Shaping a minibinder against a BT4734-like protein

Our target is a BT4734-like N-terminal domain-containing protein from Prevotellaceae.

The target sequence, which may be a single domain: MKDVTPAHFSLFAAGINKPSSQRPYKQGTLKDVYCWMNSMKMMKLTEQLRGIKDEKEQKLFKASFLPFATFSGTFAYRNQNGLLQHSGLLCFDFDHLGGNENLWKARHLLEQDRYFETMLMFTSPRGDGVKWVTHIDLSRGSHEKWYRAVRNYLLLTYGLEADSAPANVASACFLCWDANMVINPSFQLF

The starting binder: MYREKLEEVKKRFENHPELNPYFRFIENAKGNPKLLEEMVEKLKGAKDVDEAYDILFDYFPFPFP

Predicted complex (target, then binder):
Amino acid sequence: MKDVTPAHFSLFAAGINKPSSQRPYKQGTLKDVYCWMNSMKMMKLTEQLRGIKDEKEQKLFKASFLPFATFSGTFAYRNQNGLLQHSGLLCFDFDHLGGNENLWKARHLLEQDRYFETMLMFTSPRGDGVKWVTHIDLSRGSHEKWYRAVRNYLLLTYGLEADSAPANVASACFLCWDANMVINPSFQLF
Amino acid sequence: MYREKLEEVKKRFENHPELNPYFRFIENAKGNPKLLEEMVEKLKGAKDVDEAYDILFDYFPFPFP
């Protein structure tokens, strides 16, 4: 058990709209992301982003200054044809949860789910949503089949509607700081 | 609505008690009624229990067969 290779996926430097954003900065694990997201630099960037009142400027700041990951796997370049190896991870995005109380209810339900273990969970860059990463068994279905199935399961079980847009295996997830970030204690084993 | 169709599905698969946990999840679901109706309509058309499992995976992808 302790000799299991941890899941690897691609990490990208800030600037999602730059042409160079098609190539990953490096490959990494959940431990690497956890450390990166807990840095003082990430905290300052996240606080600056959340302090921006104008939505257009806030989205531009996110696109310009936050790094991002393709949790689904390692890539030569960031599209479906560039996938090198799937990590066995899925990332779900729950937007516009309708306030802090609903955000924390959602986080609690996701963390307590009996069937889909939380590998990583954090409040989204803008502070109004949740990013949730879980592990799947690809021998039972494709990435997109699993994304649809788990999305349906969460909606039917908890009334939690994940965004359908990130279903593509090459979908990017912005990284940010969260004082209450959850990471699976076994992440180095998967 | 979908509940009457669900009872028809449950009767059709009454010799397959391994499906009963799924029927309980459907009955206790809190989600979109349209999604529940979609699932139950597909289950009505399933040829056998194997097809029923394939349909159920798209909604309740649990680790059982």
């Amino acid at each position: 058990m302790k000799d299991v290779t941890p899941a690897h996926f691609s990490l990208f430097a800030a600037g999602i709209n730059k042409p160079s954003s098609q190539r990953p900065y490096k490959q990494g694990t959940l431990k690497d992301v956890y450390c990166w997201m807990n840095s003082m630099k990430m905290m300052k960037l996240t606080e600056q982003l959340r302090g921006i009142k104008d939505e257009k400027e806030q989205k531009l700041f996110k696109a310009s200054f936050l790094p991002f990951a393709t949790f689904s796997g390692t890539f030569a370049y960031r599209n479906q044809n560039g996938l090198l190896q799937h990590s066995g991870l899925l990332c779900f995005d729950f937007d516009h949860l309708g306030g802090n109380e609903n955000l924390w209810k959602a986080r609690h339900l996701l963390e307590q789910d009996r069937y889909f273990e939380t590998m990583l969970m954090f409040t989204s860059p803008r502070g109004d949503g949740v990013k949730w990463v879980t592990h799947i068994d690809l021998s039972r279905g494709s990435h997109e089949k699993w994304y649809r199935a788990v999305r349906n399961y969460l909606l039917l079980t908890y009334g939690l509607e994940a965004d359908s847009a990130p279903a593509n295996v090459a979908s990017a997830c912005f990284l940010c700081w969260d004082a209450n970030m959850v990471i699976n204690p076994s992440f180095q084993l998967f | 609505m979908y509940r009457e169709k669900l009872e028809e599905v449950k009767k059709r698969f009454e010799n397959h008690p391994e499906l009963n946990p799924y029927f309980r999840f459907i009955e206790n679901a809190k989600g979109n009624p349209k999604l529940l109706e979609e699932m139950v309509e597909k289950l009505k058309g399933a040829k056998d229990v194997d097809e029923a499992y394939d349909i159920l995976f798209d909604y309740f992808p649990f680790p059982f067969p």

Every structure and every change in binding here is a computer prediction, not a measurement.

We begin with N32I, which likely loses on binding by a wide margin against our reference, the best design so far and for now the starting binder. The binder's N32 sits in a loop and rests against the target's L155, and isoleucine keeps that contact, so the contacts do not explain the drop. Perhaps a β-branched side chain suits this turn poorly.

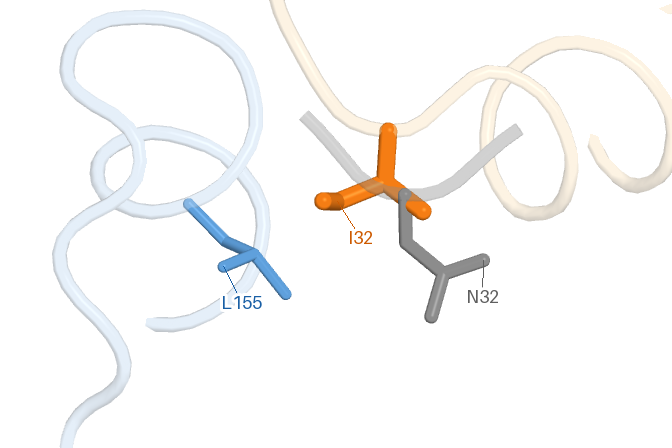
N32I beside the target's L155, with the old side chain in gray, the new one in orange and target residues in blue. These views use one predicted model apiece and draw its polar contacts as dashes; a bond that most other predictions lack is treated as absent in the text.

Modeling suggests that with P63S the binder gains affinity. Proline and serine alike only graze the target's R140 from the binder's tail, and the binder's P61 actually loses its contact with the target's V150. Removing the proline ring may let the tail settle more comfortably. We carry S63 forward in a new reference.

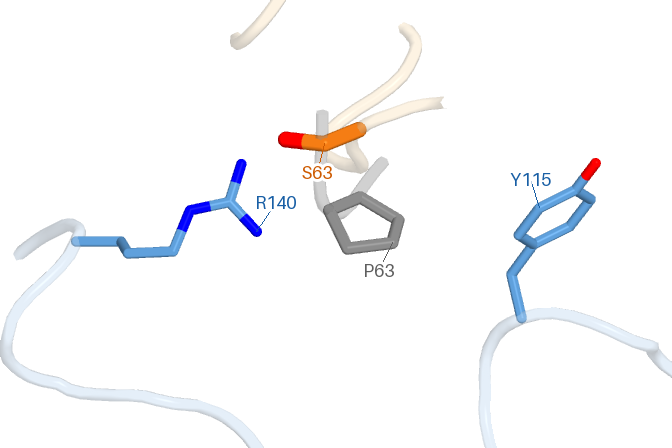
P63S with the target's Y115 and R140.

Should the binder carry F25W, its affinity is expected to fall. F25, on the binder's second helix, leans on the target's Y115. Tryptophan meets the target's Y153 instead, and the binder's F64 also loses touch with Y115, so the larger ring may be crowding the tail. We keep the reference.

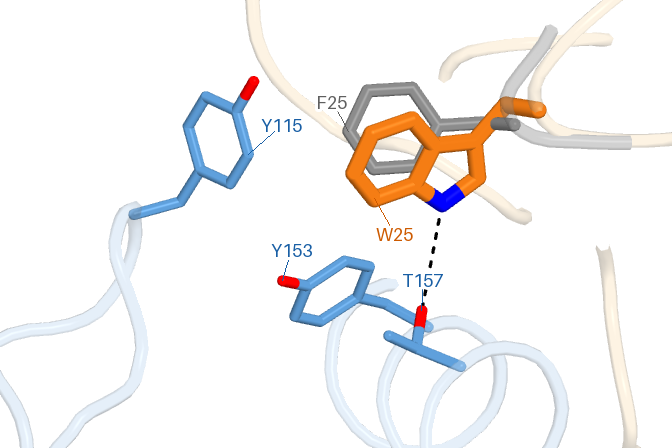
F25W with the target's Y115, Y153 and T157.

Carrying A29Y, the modeled complex appears much less stable than the reference. The binder's A29 lies in a loop directly against the target's L156, and with tyrosine the model cannot place the binder reliably. The likely reading is that there is room here for a methyl group but not a ring.

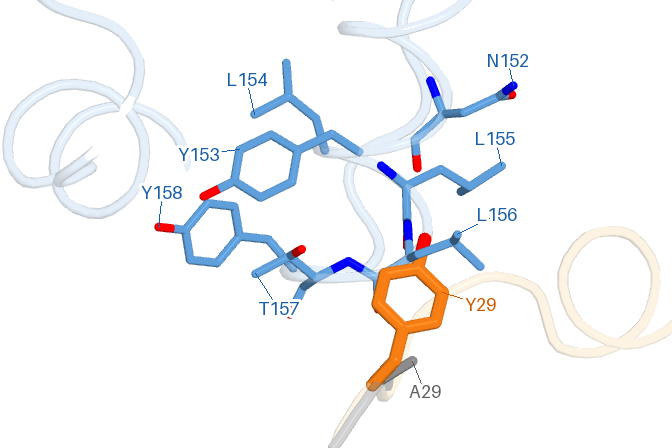
A29Y laid onto the earlier design's pose, with the target's N152 through Y158.

The Y59Q candidate's affinity is estimated to be far lower than the reference's. Y59, on the binder's fourth helix, lies against the target's N152 and L156 and makes a backbone hydrogen bond with its Y153. Glutamine yields no dependable binding position, plausibly because a slender polar chain cannot replace that broad aromatic surface.

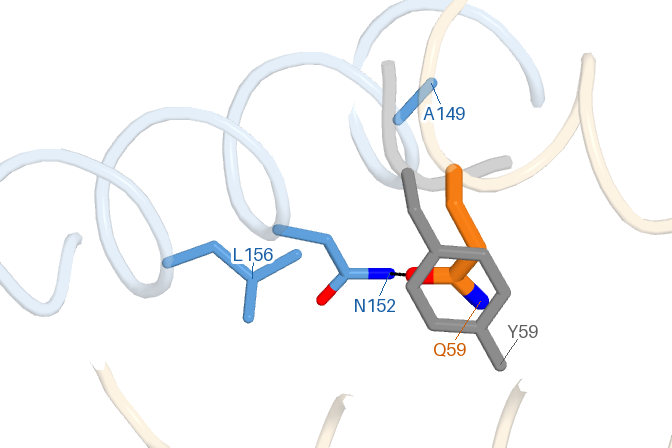
Y59Q with the target's A149, N152 and L156.

Against the reference, L35E, D58V and F60N together likely lose heavily on binding. In the reference, L35 on the third helix covers the target's N152, L155 and L156, and the loop residue F60 covers its Y153 and L156. The binder's D58 forms salt bridges with the target's K145 and R148 and a hydrogen bond involving the backbone with its N152. This candidate gives up two hydrophobic side chains and that charge pairing at once, and its placement becomes uncertain. We cannot divide the blame.

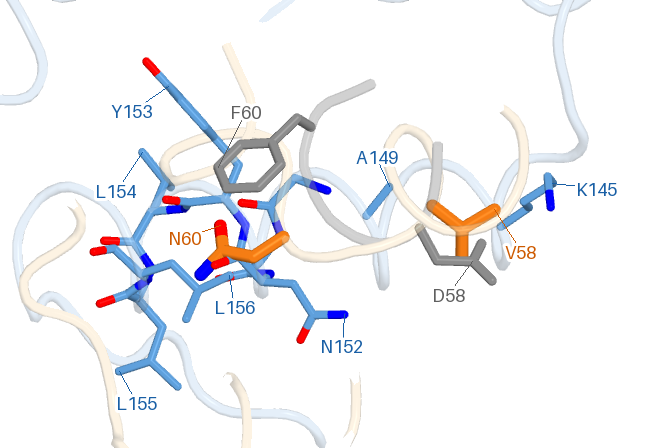
D58V and F60N laid onto the earlier design's pose, with the target's K145 and A149 through L156.

With A29Q, L35F and F62Y, modeling suggests the binder loses much of its affinity. A29 and L35 flank the target's L156, while the binder's F62 nestles among the target's aromatic Y115, F116 and Y153. Each substitution adds bulk at a contact, and no convincing complex emerges. Crowding is plausible, but we cannot say where.

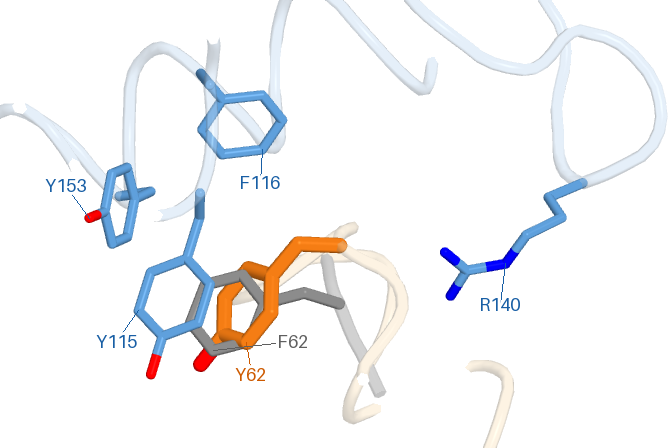
F62Y with the target's Y115, F116, R140 and Y153.

Give the binder R12K, and its affinity is expected to hold steady. Neither residue makes lasting contact with the target from this spot on the first helix, and the positive charge is preserved. A tie leaves the reference unchanged.

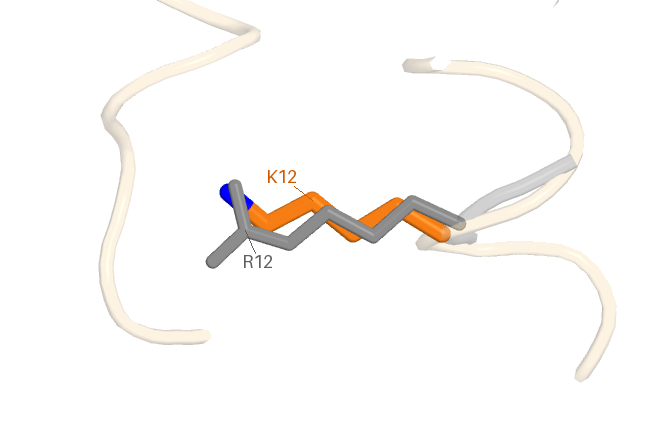
R12K, with no target residue near enough to draw.

Carrying F25I, L35Q and P61I, the predicted complex appears far less stable than the reference. Beyond the contacts of F25 and L35, this disturbs the binder's P61, whose compact ring fits against the target's F116, W146 and A149. The model finds no trustworthy arrangement. A polar residue at 35 or a reshaped loop at 61 could be responsible, but neither is isolated here.

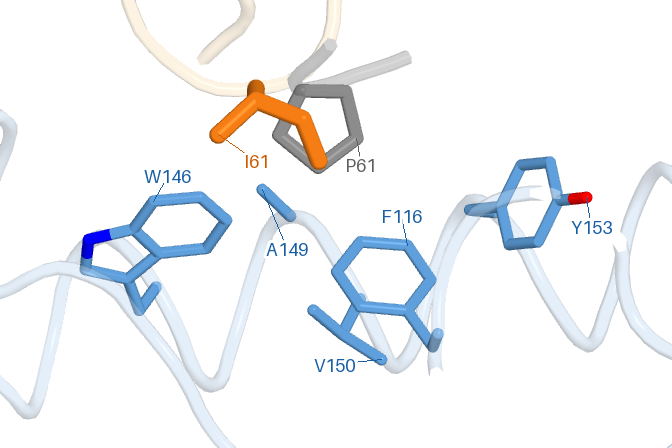
P61I with the target's F116, W146, A149, V150 and Y153.

For N32S, E38I and F60Y together, the estimated affinity is higher than the reference's. The binder's S32 still touches the target's L155, its Y60 still covers the target's Y153 and L156, and position 38 on its third helix has no steady partner before or after. The small serine may suit the turn, and tyrosine preserves an aromatic face, but unchanged contacts cannot tell us which substitution helps. All three enter the new reference.

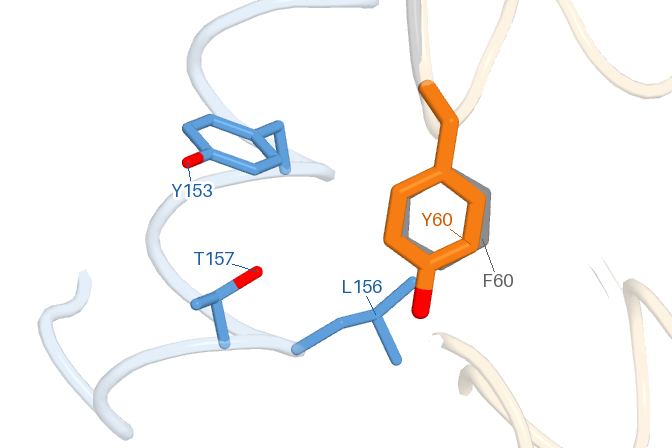
F60Y with the target's Y153, L156 and T157.

Against this reference, L35G likely loses badly on binding. Where leucine spans the target's N152, L155 and L156, glycine only brushes L156, and the binder's K30 loses its backbone hydrogen bond to that residue. The binder's M39 now reaches L156, and its P61 gains a backbone hydrogen bond to the target's R140, but these apparently cannot compensate. Glycine may also loosen the helix.

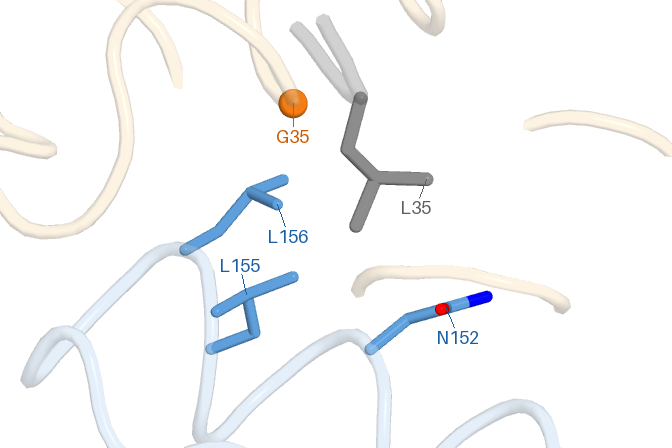
L35G with the target's N152, L155 and L156.

Modeling suggests that L35E also costs the binder affinity, though less severely. Glutamate still reaches the target's L155 and L156 but loses N152, and the same M39 and P61 contacts appear. Its carbon stem probably supplies part of leucine's surface, while its charge is a poor match for two leucines. L35 stays.

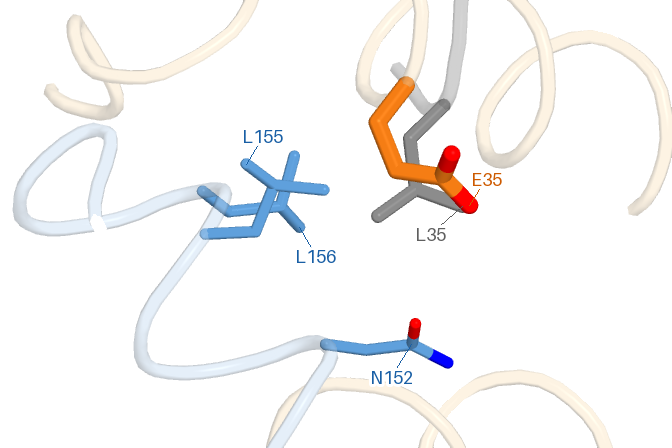
L35E with the target's N152, L155 and L156.

Should the binder carry L35Q, F57R and F62Y, its affinity is expected to fall sharply. F57, on the fourth helix, normally lies against the target's R140, K145, W146 and A149. Arginine would bring positive charge to an already positive patch, but two other hydrophobic contacts change too, so repulsion is only one possible reason why the model cannot settle on a complex.

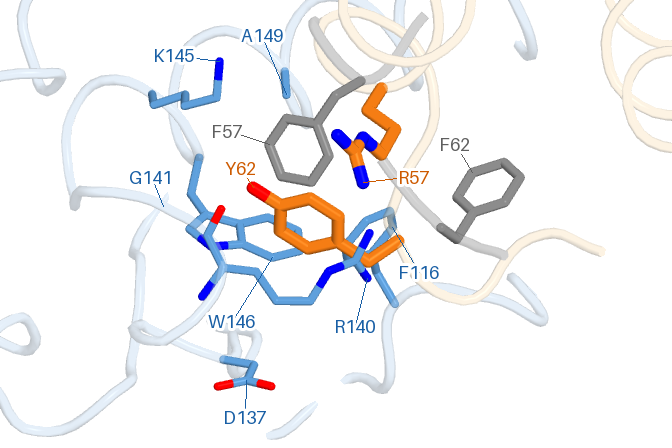
F62Y and F57R laid onto the earlier design's pose, with the target's F116, D137, R140, G141, K145, W146 and A149.

Carrying F25L, the modeled complex appears more stable than the reference. Leucine gives up phenylalanine's contact with the target's Y115 and makes no steady replacement, so the gain comes without a new contact. Taken with the tryptophan result, this suggests that less bulk here leaves the neighboring residues room to fit. L25 joins the reference.

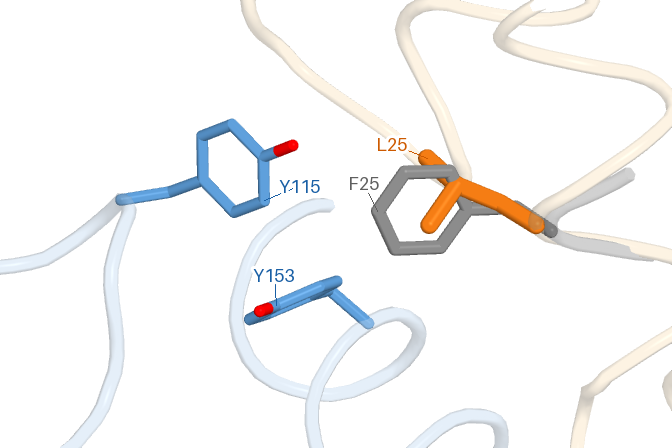
F25L with the target's Y115 and Y153.

With H16Y, M39A and Y60F, the estimated affinity is close to the reference's. The binder's loop position 16 stays clear of the target, and alanine at 39 drops methionine's contact with the target's L156. F60 covers the target's Y153 and L156 just as tyrosine does, and the binder's P61 regains the target's V150. The hydroxyl at 60 and the M39 contact look dispensable, although effects could be canceling. We keep the reference.

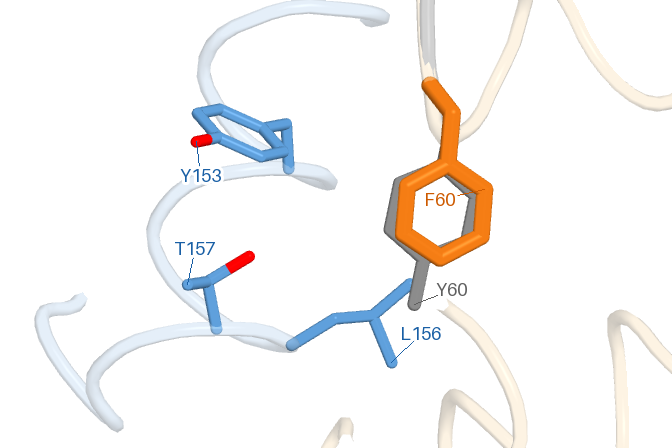
Y60F with the target's Y153, L156 and T157.

Against the reference, P33L, S63E and F64P likely tie on binding. Position 33, on the binder's third helix, has no stable target contact either way, and E63 loses serine's glancing touch on the target's R140 without forming a salt bridge. P64 only skims the target's Y115, where F64 rests firmly, but the binder's P65 steps in and may make up the difference. None of these is kept.

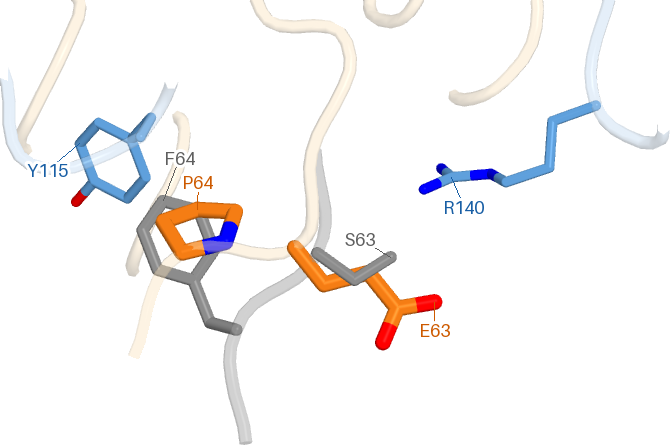
F64P and S63E with the target's Y115 and R140.

Modeling suggests that with L6F the binder retains its affinity. This exchanges one hydrophobic residue for another on the first helix, where neither engages the target, and the reference stands.

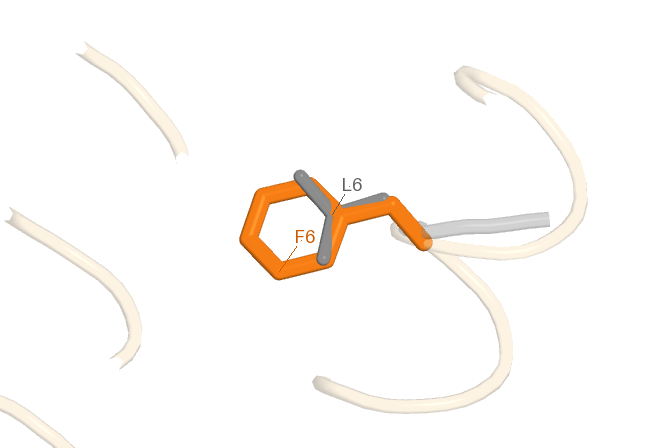
L6F, with no target residue near enough to draw.

Give the binder F62Y alone, and its affinity is expected to drop steeply. Tyrosine keeps the target's Y115 and Y153 but loses its F116, and the binder's F64 comes away from Y115. The added hydroxyl probably fits poorly in this aromatic pocket and displaces the tail. That could also contribute to the losses in both combinations containing F62Y. We keep F62.

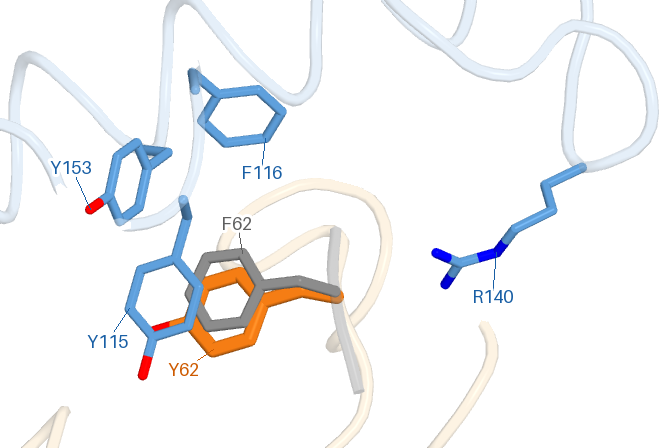
F62Y with the target's Y115, F116, R140 and Y153.

Our best design therefore carries F25L, N32S, E38I, F60Y and P63S. It is predicted to bind far better than the starting binder, with a confidently modeled interface.

Its sequence: MYREKLEEVKKRFENHPELNPYFRLIENAKGSPKLLEIMVEKLKGAKDVDEAYDILFDYYPFSFP

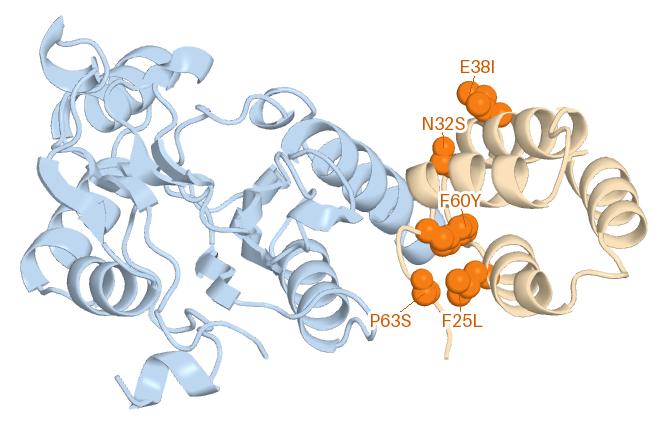
The final complex, with the target in pale blue, the binder in pale orange and the side chains that differ from the start as orange spheres.

So what does this target want? The predictions favor a close hydrophobic fit around its helical L155 and L156. On the binder, that means a small A29, leucine at 35 and an aromatic Y59, supported by L36 and by backbone hydrogen bonds from K30 and G31 to the target's L156. Position 60 appears to accept either phenylalanine or tyrosine. The binder's P61 and F62 fill the aromatic patch formed by the target's Y115, F116, W146 and Y153. Beside them, the binder's F57 lies against the target's R140, K145 and W146, and its acidic D58 pairs with the target's R148, although positions 57, 58 and 61 are changed only in combinations.

Around that core, the predictions favor modest side chains: leucine at 25, serine in place of proline at 63 and, less certainly, serine at 32. They argue against large rings at 25 and 29, isoleucine at 32, glycine or a negative charge at 35, glutamine at 59, and even one added hydroxyl at 62.